The antibody covered a patch of a Pseudomonas phosphopantetheine-binding protein made of short loops and the helices beside them. Its heavy chain lay over a polar stretch of lysine, threonine, aspartate and arginine, while its light chain rested on a helical face that mixed methionines and an isoleucine with acidic side chains. None of these designs was made or assayed, so all the structures and effects on binding are computed predictions.

Target sequence: MSLESDIQELFIAKLGSAITSKTALTDRLTDIVSLTEIIKSIENKFDVVLSDDMVAQAKTVGSLVTMVEIERDSLGRSGPRQMDY

Starting antibody Fv: VH: DVQLQESGPSLVKPSQTLSLTCSVTGDSITNQEWSWIRKFPGNRLEYMGYVSYSGSTLYNPSLKSRISITRDTSKNQYYLDLNSVTTEDTATYYCANIDLDYWGQGTLVTVSA VL: DIVLTQSPATLSVTPGNSVSLSCRASQSIIYFLHWYQQKSHESPRLLIKYGSVRASGIPSRFRGRGRGTRFRLSINSVETEDFGMYFCQQDYSWTSTFGGGTKLEIK

Folding the sequences together gives this model.
């Protein structure tokens, strides 16, 4: 929830439009400079690395939020991967 | 909340075009991206394609020459047209959003002479 | 094309016991794998997204794990409402694909 709101605000700051978790990334963000800036801001704010391959596969803002959540969890834990069992 | 409902014929003859409508309520169809999926007898699911936010489309390569997905924003509906059907196109057809977390009820379409 | 292979095809279980369902991808899909339940005469229901994240409203007895090519869905203490078909789905590629399904049935 807080993570989602923070990421939505980064999109709003760059795009100036209404953003929800269902906002599409596939062809709404045709300006590569704007997308690169938003991704960079996310990486800096949340201390994550989002590979180009992962970013290319995110279809909605909500998809990206979930990916950041997973990457924060993964990078915040050195050693064996922890999963919900 | 978003709701989707498929409508169209339940029986189509071989070589004809299968045409289905998805009616969307609870959101404007221009705010999301929308998919068609079908389930064959024997429980095999196939992703057919989607229409994007801008109205662009992406189709399963196995269907590319036969499939068309369109929308009418004034009716808040999007459509599936599948040309030149055969009995192998008999399936339950679902509309869904691109994240596949909202699904219609599904409609069975039988292709039979 | 990315092929998802689900096993077993059928799994018979007594309510109260726990089960684990497998989905294997023909190539790495990172964690772009999602799990669905479909009961008779119902639409698919999203259970787990991105290998491990429960969808809204999904009971905690459903747990997902995996990254790369190997994914599992676990159901602790199966309830009578859990019987039905389970599908994995990937959206790593341009065209999404589904596994062949696992039928969970009462023993």
């Amino acid at each position: 929830m807080s993570l989602e709101s923070d990421i939505q605000e980064l999109f709003i700051a760059k795009l100036g439009s209404a953003i929800t978790s269902k906002t599409a990334l596939t062809d709404r963000l045709t300006d590569i400079v704007s997308l690169t800036e938003i991704i960079k801001s996310i990486e800096n704010k949340f201390d994550v690395v989002l590979s180009d391959d992962m970013v290319a596969q995110a279809k909605t803002v909500g998809s990206l939020v979930t990916m950041v959540e997973i990457e924060r969890d993964s990078l915040g834990r050195s050693g064996p991967r922890q999963m919900d069992y | 909340d978003v709701q989707l409902q498929e409508s169209g014929p339940s029986l189509v003859k071989p070589s004809q075009t299968l045409s289905l409508t998805c009616s969307v309520t609870g959101d404007s169809i221009t705010n999301q991206e929308w998919s068609w999926i079908r389930k064959f007898p024997g429980n095999r699911l196939e992703y057919m394609g989607y229409v994007s936010y801008s109205g662009s489309t992406l189709y399963n390569p196995s269907l590319k020459s036969r499939i068309s997905i369109t929308r009418d924003t004034s009716k808040n509906q999007y459509y599936l047209d599948l040309n030149s059907v055969t009995t192998e196109d008999t399936a339950t057809y679902y509309c869904a959003n691109i994240d596949l977390d909202y699904w219609g009820q599904g409609t069975l379409v039988t292709v039979s002479a | 094309d990315i092929v998802l292979t689900q096993s077993p095809a059928t799994l018979s279980v007594t309510p109260g016991n726990s089960v684990s369902l497998s989905c294997r991808a023909s190539q790495s899909i990172i964690y772009f794998l999602h799990w669905y339940q479909q009961k008779s005469h119902e639409s698919p229901r999203l259970l787990i997204k991105y290998g491990s994240v429960r969808a809204s409203g999904i009971p905690s007895r459903f747990r997902g794990r995996g990254r790369g090519t190997r994914f599992r869905l676990s159901i602790n203490s199966v309830e009578t409402e859990d019987f039905g078909m389970y599908f994995c789905q990937q959206d790593y590629s341009w065209t999404s694909t589904f596994g062949g399904g696992t039928k969970l049935e009462i023993k």

Numbering runs sequentially along each chain, without an antibody scheme. Antibody residues are labelled heavy or light, and unlabelled residues belong to the target. Each round was built on the running best and compared with it.

The first round combined heavy Tyr102→Asp with light Ile30→Leu, and the predicted effect was about neutral. In CDR-H3, heavy Tyr102 had only grazed Lys22, whereas the aspartate formed a salt bridge with it. That lysine already paired with heavy Asp99 and heavy Asp101, so another acid may have had little to add. Light residue 30 stayed at the fringe near Asp53. Elsewhere, heavy Tyr53 lost its hydrogen bond to Arg28 and light Tyr92 its packing against Gln57. The starting design remained the running best.

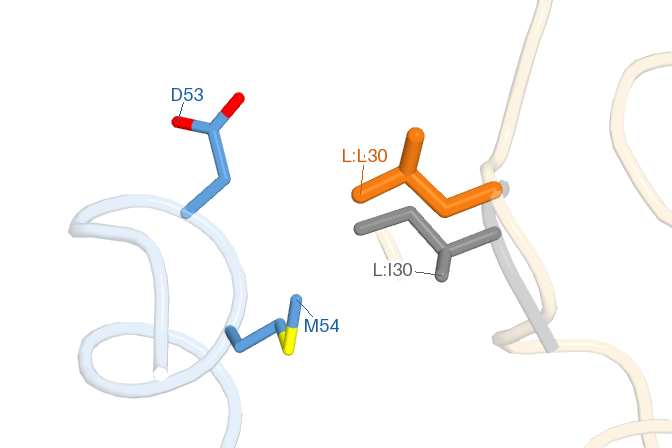
Light Ile30→Leu near Asp53 and Met54, with the old side chain gray, the new one orange and target residues blue. Only one of the repeated predictions is pictured each time, with dashes for its possible hydrogen bonds; some don't hold up in repeat predictions, and the text doesn't count them.

Round two tried heavy Glu33→Asp alone, with a positive predicted effect. This CDR-H1 glutamate had packed on Ala24 and hydrogen-bonded to Thr26, but its carboxylate sat close to that of Asp27. The aspartate, one methylene shorter, kept the hydrogen bond and packed on Thr26 without approaching Asp27 so closely. Relief of charge repulsion seemed the likeliest explanation. Light Phe32 also gained packing on Met54, although the two contacts lost in round one went here too. This became the running best.

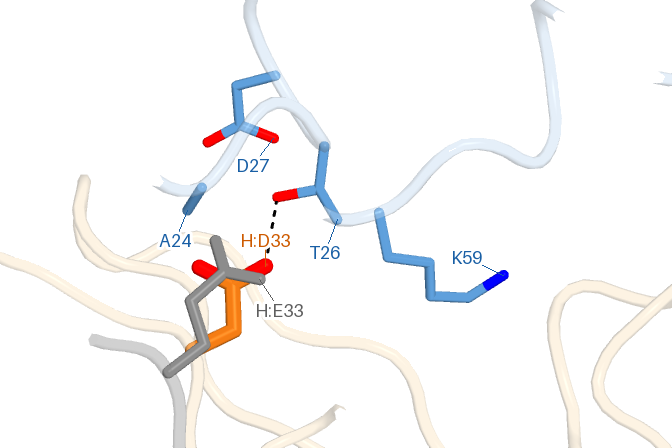
Heavy Glu33→Asp with Ala24, Thr26, Asp27 and Lys59.

For heavy Asn31→Asp, heavy Gln32→Glu and heavy Ser54→Arg, made together in round three, the predicted effect was negative. Heavy residue 31 went from marginal contact to a salt bridge with Arg28, and heavy residue 32 still packed on Lys22. In CDR-H2, the serine's hydrogen bond to Asp27 gave way to an arginine that packed on Asp27 and hydrogen-bonded to its backbone and to Thr30. Light Asp91 even gained a salt bridge with Lys59. These added contacts did not explain the setback, and the mutations were dropped.

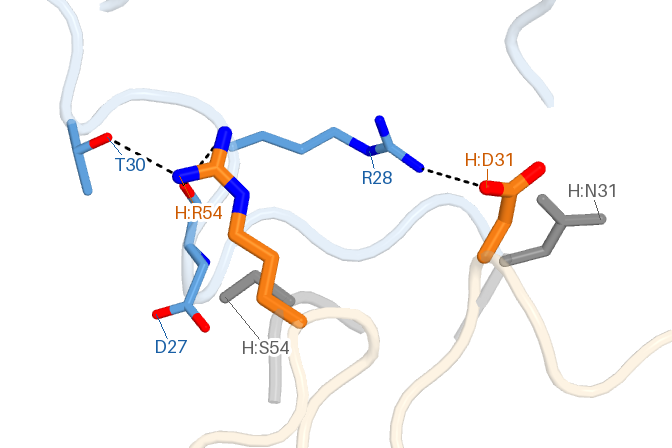
Heavy Ser54→Arg and heavy Asn31→Asp beside Asp27, Arg28 and Thr30.

Heavy Ile98→Tyr, the only mutation in round four, had a negative predicted effect. Both side chains packed against Lys59 from CDR-H3. With the tyrosine, however, heavy Asp33 lost its hold on Thr26 and light Phe32 came off Met54, while light Tyr92 regained packing on Gln57. The larger ring may have nudged neighbouring loops out of position. The isoleucine stayed.

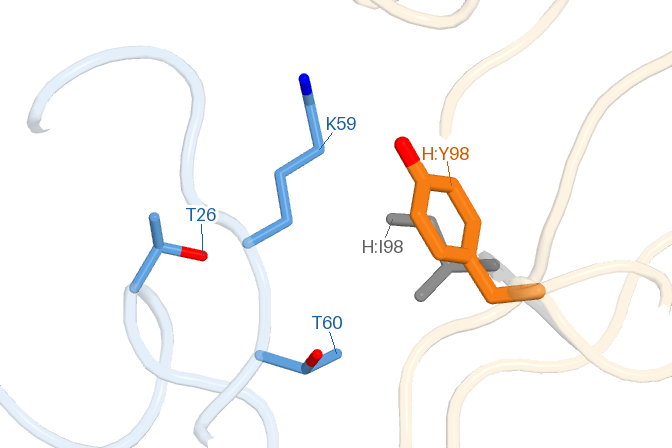
Heavy Ile98→Tyr with Thr26, Lys59 and Thr60.

Round five brought together heavy Gln32→Glu, heavy Tyr53→Gln and light Asp91→Asn, and the effect was predicted to be negative. Heavy Tyr53 had lain across Ala24, Asp27 and Arg28, but the glutamine kept only the Ala24 packing and made a backbone hydrogen bond to Asp27. Light residue 91 lost its backbone hydrogen bond to Lys59, while heavy residue 32 packed on Lys22 as before. Heavy Asp33 also moved close to the like charge of Asp27. Several of these changes could have contributed, and no mutation was kept.

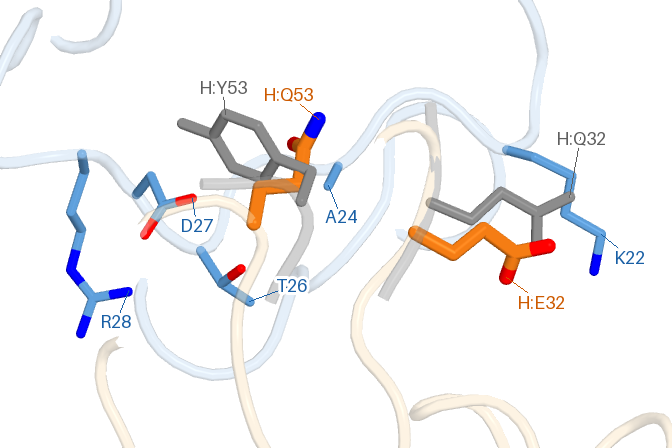
Heavy Tyr53→Gln and heavy Gln32→Glu with Lys22, Ala24, Thr26, Asp27 and Arg28.

In round six, pairing heavy Tyr53→Met with light Tyr92→Arg gave a negative predicted effect. The methionine covered Ala24 and Asp27 but not Arg28, perhaps because a flexible chain substitutes poorly for a broad ring. In CDR-L3, the arginine turned a hydrogen bond with Asp53 into a salt bridge and preserved the backbone hydrogen bond to Gln57. Meanwhile, light Arg67 lost its salt bridge with Glu71, and light Asp91 its backbone bond to Lys59. The pair was discarded.

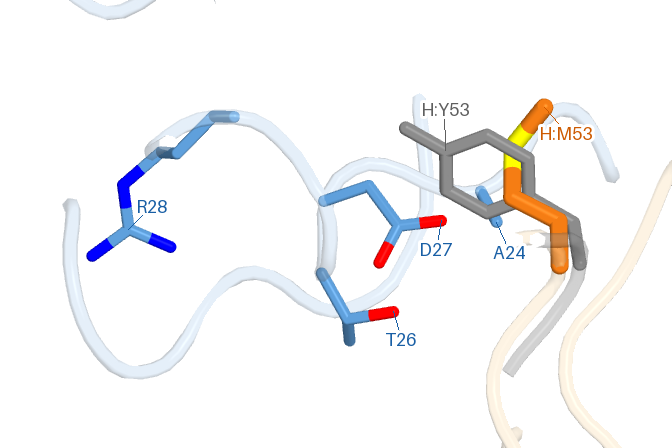
Heavy Tyr53→Met against Ala24, Thr26, Asp27 and Arg28.

Round seven introduced light Tyr31→Arg, light Ser93→Asp and light Trp94→Phe, whose predicted effect was strongly negative. In CDR-L1, light Tyr31 had packed on Met54 and Ile70 and hydrogen-bonded to Glu71, suiting a surface that was both greasy and acidic. The arginine kept only Ile70 and made no salt bridge with Glu71. Light residue 93 remained peripheral, and the phenylalanine kept the tryptophan's contact with Thr26 while adding Lys59. Light Tyr50, light Arg67 and light Tyr92 each lost a contact, though the last regained Gln57 packing. The light chain's grip appeared to loosen broadly, and the running best stood.

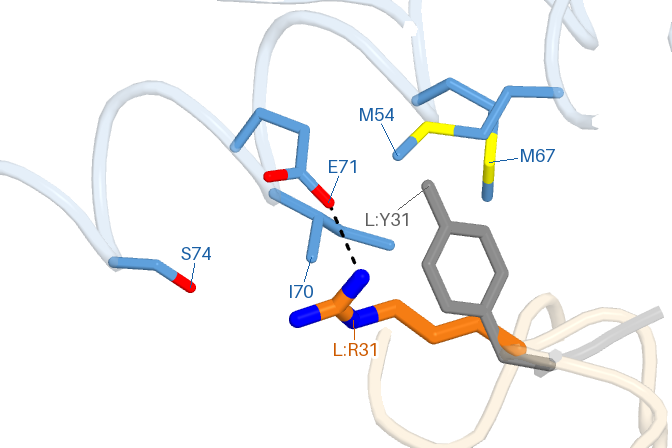
Light Tyr31→Arg with Met54, Met67, Ile70, Glu71 and Ser74.

Heavy Asp33→Tyr joined light Tyr31→Arg and light Ser93→Asp in round eight, and the predicted effect was negative by a wide margin. The complex could not be modelled with confidence, so there were no new contacts to interpret. Replacing the partners of Thr26 and of Met54, Ile70 and Glu71 together may have disturbed both sides of the interface. Nothing was carried forward.

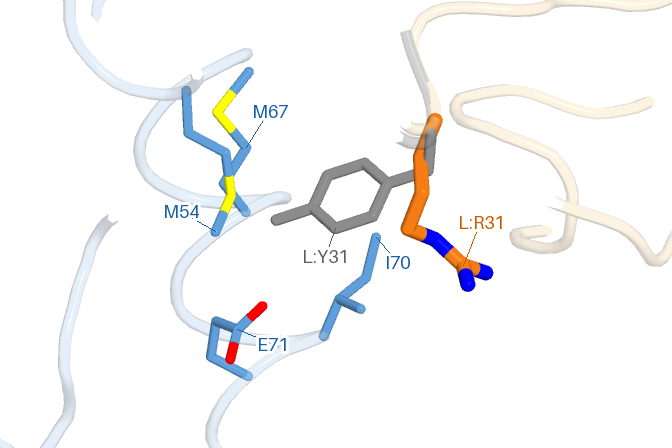
Light Tyr31→Arg shown with Met54, Met67, Ile70 and Glu71.

Round nine made heavy Thr30→Glu, heavy Asn31→Asp and heavy Gln32→Glu, with essentially no predicted effect. Heavy residue 30 had no consistent target contact in either form. Heavy Asp31 made a main-chain hydrogen bond with Ala24, which needs no particular side chain, and heavy Glu32 packed on Lys22 without forming a salt bridge. Since two of these mutations had appeared in round three, suspicion for that result shifted toward heavy Ser54→Arg, although it was never tested alone. The running best was unchanged.

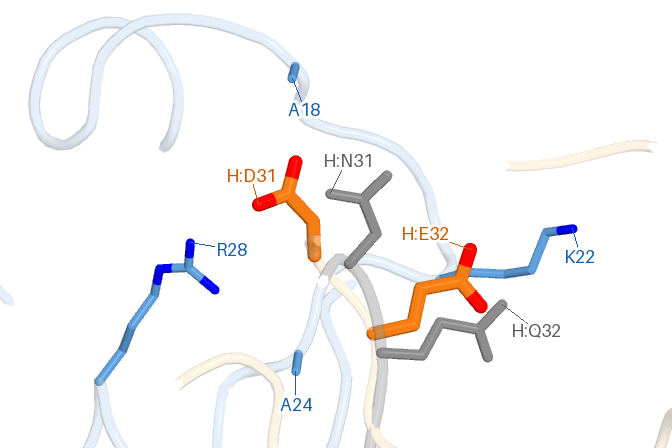
Heavy Asn31→Asp and heavy Gln32→Glu near Ala18, Lys22, Ala24 and Arg28.

With heavy Tyr53→Val, heavy Asp99→Asn and light Tyr50→Asn in round ten, the predicted effect was negative. The valine gave up the ring's packing, leaving a backbone hydrogen bond to Asp27. Heavy Asn99 hydrogen-bonded to Thr60 and Ser63 but, being neutral, lost the salt bridge with Lys22, and heavy Asp101 lost its own as well. In CDR-L2, light Asn50 still touched Thr66 and Ile70 but missed the tyrosine's contacts with Ser63 and Met67. Each substitution had a plausible cost, and all were dropped.

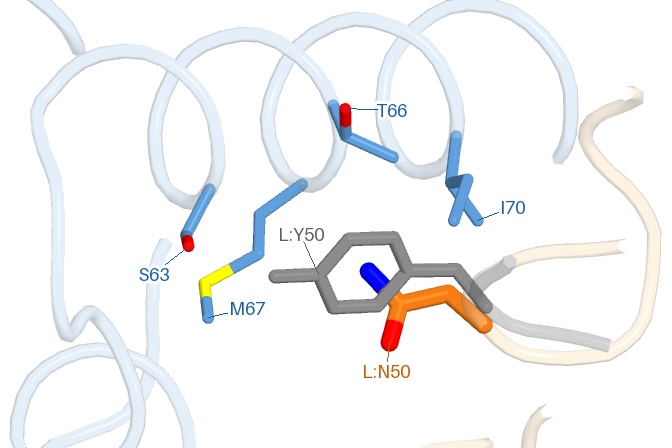
Light Tyr50→Asn facing Ser63, Thr66, Met67 and Ile70.

Round eleven changed only heavy Asp99→Ser and produced a negative predicted effect. The salt bridge with Lys22 disappeared, and the short serine merely brushed Thr60. With no other contact changing, this was good evidence that the charge pair mattered, and the aspartate was retained.

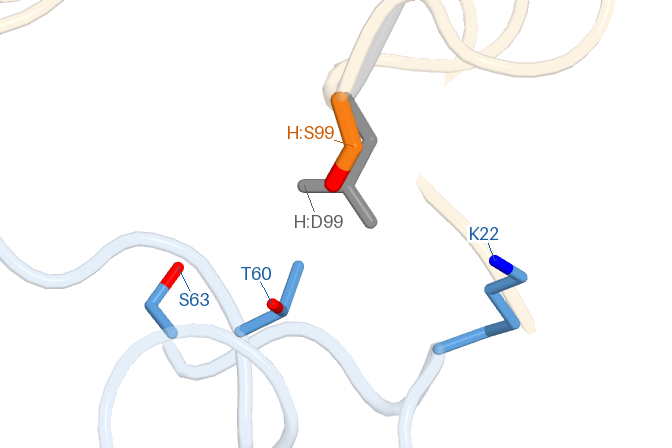
Heavy Asp99→Ser with Lys22, Thr60 and Ser63.

Heavy Gln32→Val, heavy Asp33→Tyr and light Tyr92→Arg made up round twelve, for which a large negative effect was predicted. The valine still packed on Lys22, and the arginine again paired with Asp53. Heavy Tyr33 kept a hydrogen bond to Thr26 but packed on Ala24 and Asp27, while heavy Tyr53 lost its own packing on Asp27 and light Phe32 left Met54. Crowding by the new ring was a reasonable guess, given its presence in round eight, but neither round isolated it. The set was rejected.

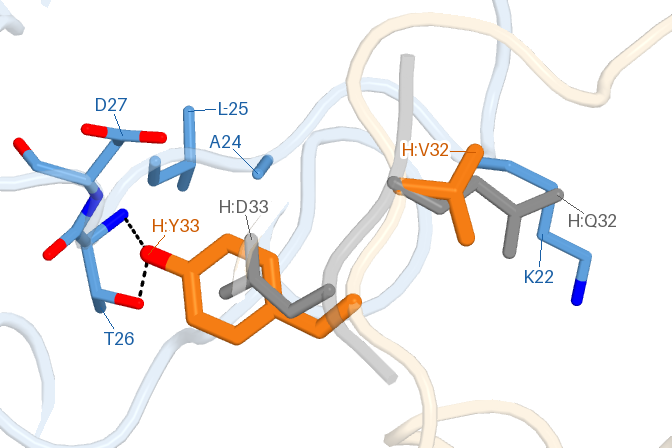
Heavy Asp33→Tyr and heavy Gln32→Val along Lys22, Ala24, Leu25, Thr26 and Asp27.

In round thirteen, heavy Asp99→Glu and heavy Tyr102→Trp together had a positive predicted effect. The longer glutamate kept the salt bridge with Lys22, hydrogen-bonded to Thr60 and Ser63, and packed on Thr60. It thus combined what aspartate and asparagine had each offered at that position. The tryptophan packed against Lys22, which the tyrosine had hardly reached, and a lysine's long hydrocarbon stem suits an aromatic face. The credit could not be divided, and both mutations entered the running best.

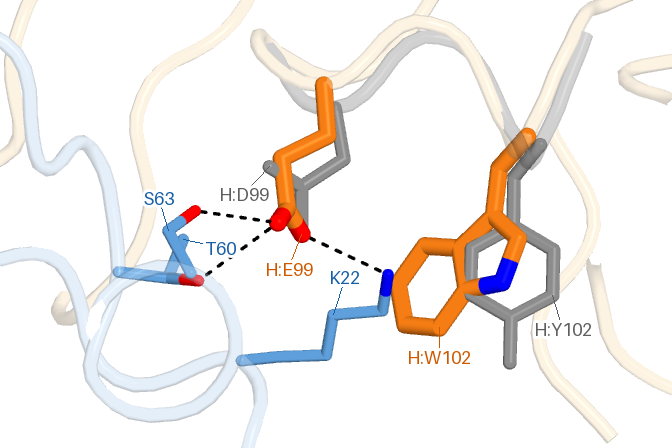
Heavy Asp99→Glu and heavy Tyr102→Trp around Lys22, Thr60 and Ser63.

Round fourteen was the reversion heavy Asp33→Glu, and its predicted effect was negative. The glutamate held on to Thr26 and added packing on Ala24, but once more brought its charge close to Asp27. This mirrored round two and supported repulsion as the cause, so the aspartate stayed.

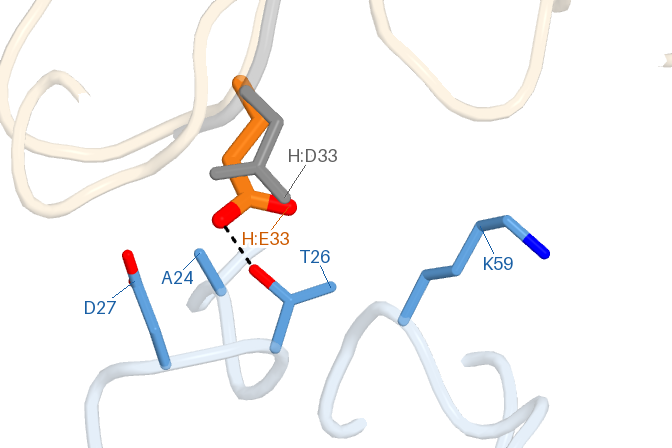
Heavy Asp33→Glu with Ala24, Thr26, Asp27 and Lys59.

Round fifteen combined heavy Asn31→Tyr, heavy Gln32→Met and light Tyr92→Arg, and the predicted effect came out positive. Heavy Tyr31 preserved the main-chain hydrogen bond that the asparagine had by then formed with Ala24, and added packing on Lys22 and Thr23. The methionine packed on Lys22 as the glutamine had, and light Arg92 made its salt bridge with Asp53. Light Ile30 lost packing on Met54, light Tyr50 its packing on Ser63, and light Arg67 its salt bridge with Glu71. Fuller coverage of the Lys22 loop may have outweighed these losses, but no mutation was isolated, and light Arg92 had also appeared in two unfavorable rounds. All three were carried forward.

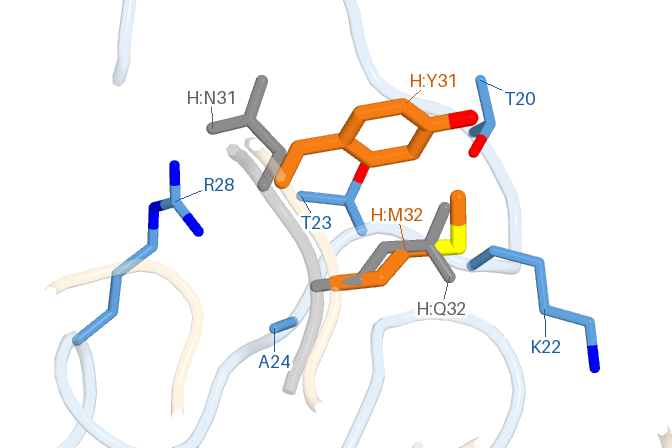
Heavy Asn31→Tyr and heavy Gln32→Met beside Thr20, Lys22, Thr23, Ala24 and Arg28.

That design was the best overall, carrying heavy Tyr31, Met32, Asp33, Glu99 and Trp102 together with light Arg92. Its predicted advantage over the start was large, although the modelled interface was only moderately confident.

Final antibody Fv: VH: DVQLQESGPSLVKPSQTLSLTCSVTGDSITYMDWSWIRKFPGNRLEYMGYVSYSGSTLYNPSLKSRISITRDTSKNQYYLDLNSVTTEDTATYYCANIELDWWGQGTLVTVSA VL: DIVLTQSPATLSVTPGNSVSLSCRASQSIIYFLHWYQQKSHESPRLLIKYGSVRASGIPSRFRGRGRGTRFRLSINSVETEDFGMYFCQQDRSWTSTFGGGTKLEIK

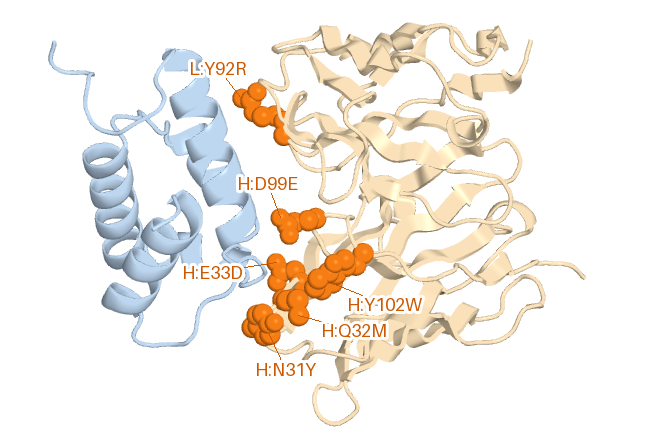
The whole final complex, with the target pale blue, the antibody pale orange and side chains that differ from the start as orange spheres.

Taken together, the predictions favored surrounding Lys22 with both charge and packing: acids at heavy 99 and 101, with the former long enough to reach Thr60 and Ser63, and bulky side chains at heavy 31, 32 and 102. At Thr26 they favored a short aspartate at heavy 33 that stayed clear of Asp27, and at Lys59 an isoleucine over a tyrosine at heavy 98. The best design also kept serines at heavy 52 and 54 for hydrogen bonds to Asp27, and a tyrosine at heavy 53 across Ala24, Asp27 and Arg28. On the helical face, the models favored retaining the aromatics at light 31, 32 and 50 over Gln57, Thr66, Met67 and Ile70, with the tyrosine hydroxyls available to Glu71 and Ser63, and they accepted an arginine at light 92 opposite Asp53. They argued against lengthening heavy 33 or neutralizing heavy 99 and, on the weaker evidence of combined mutations, against replacing the tyrosines at heavy 53, light 31 and light 50. Extra acids around an already paired Lys22 brought no predicted gain.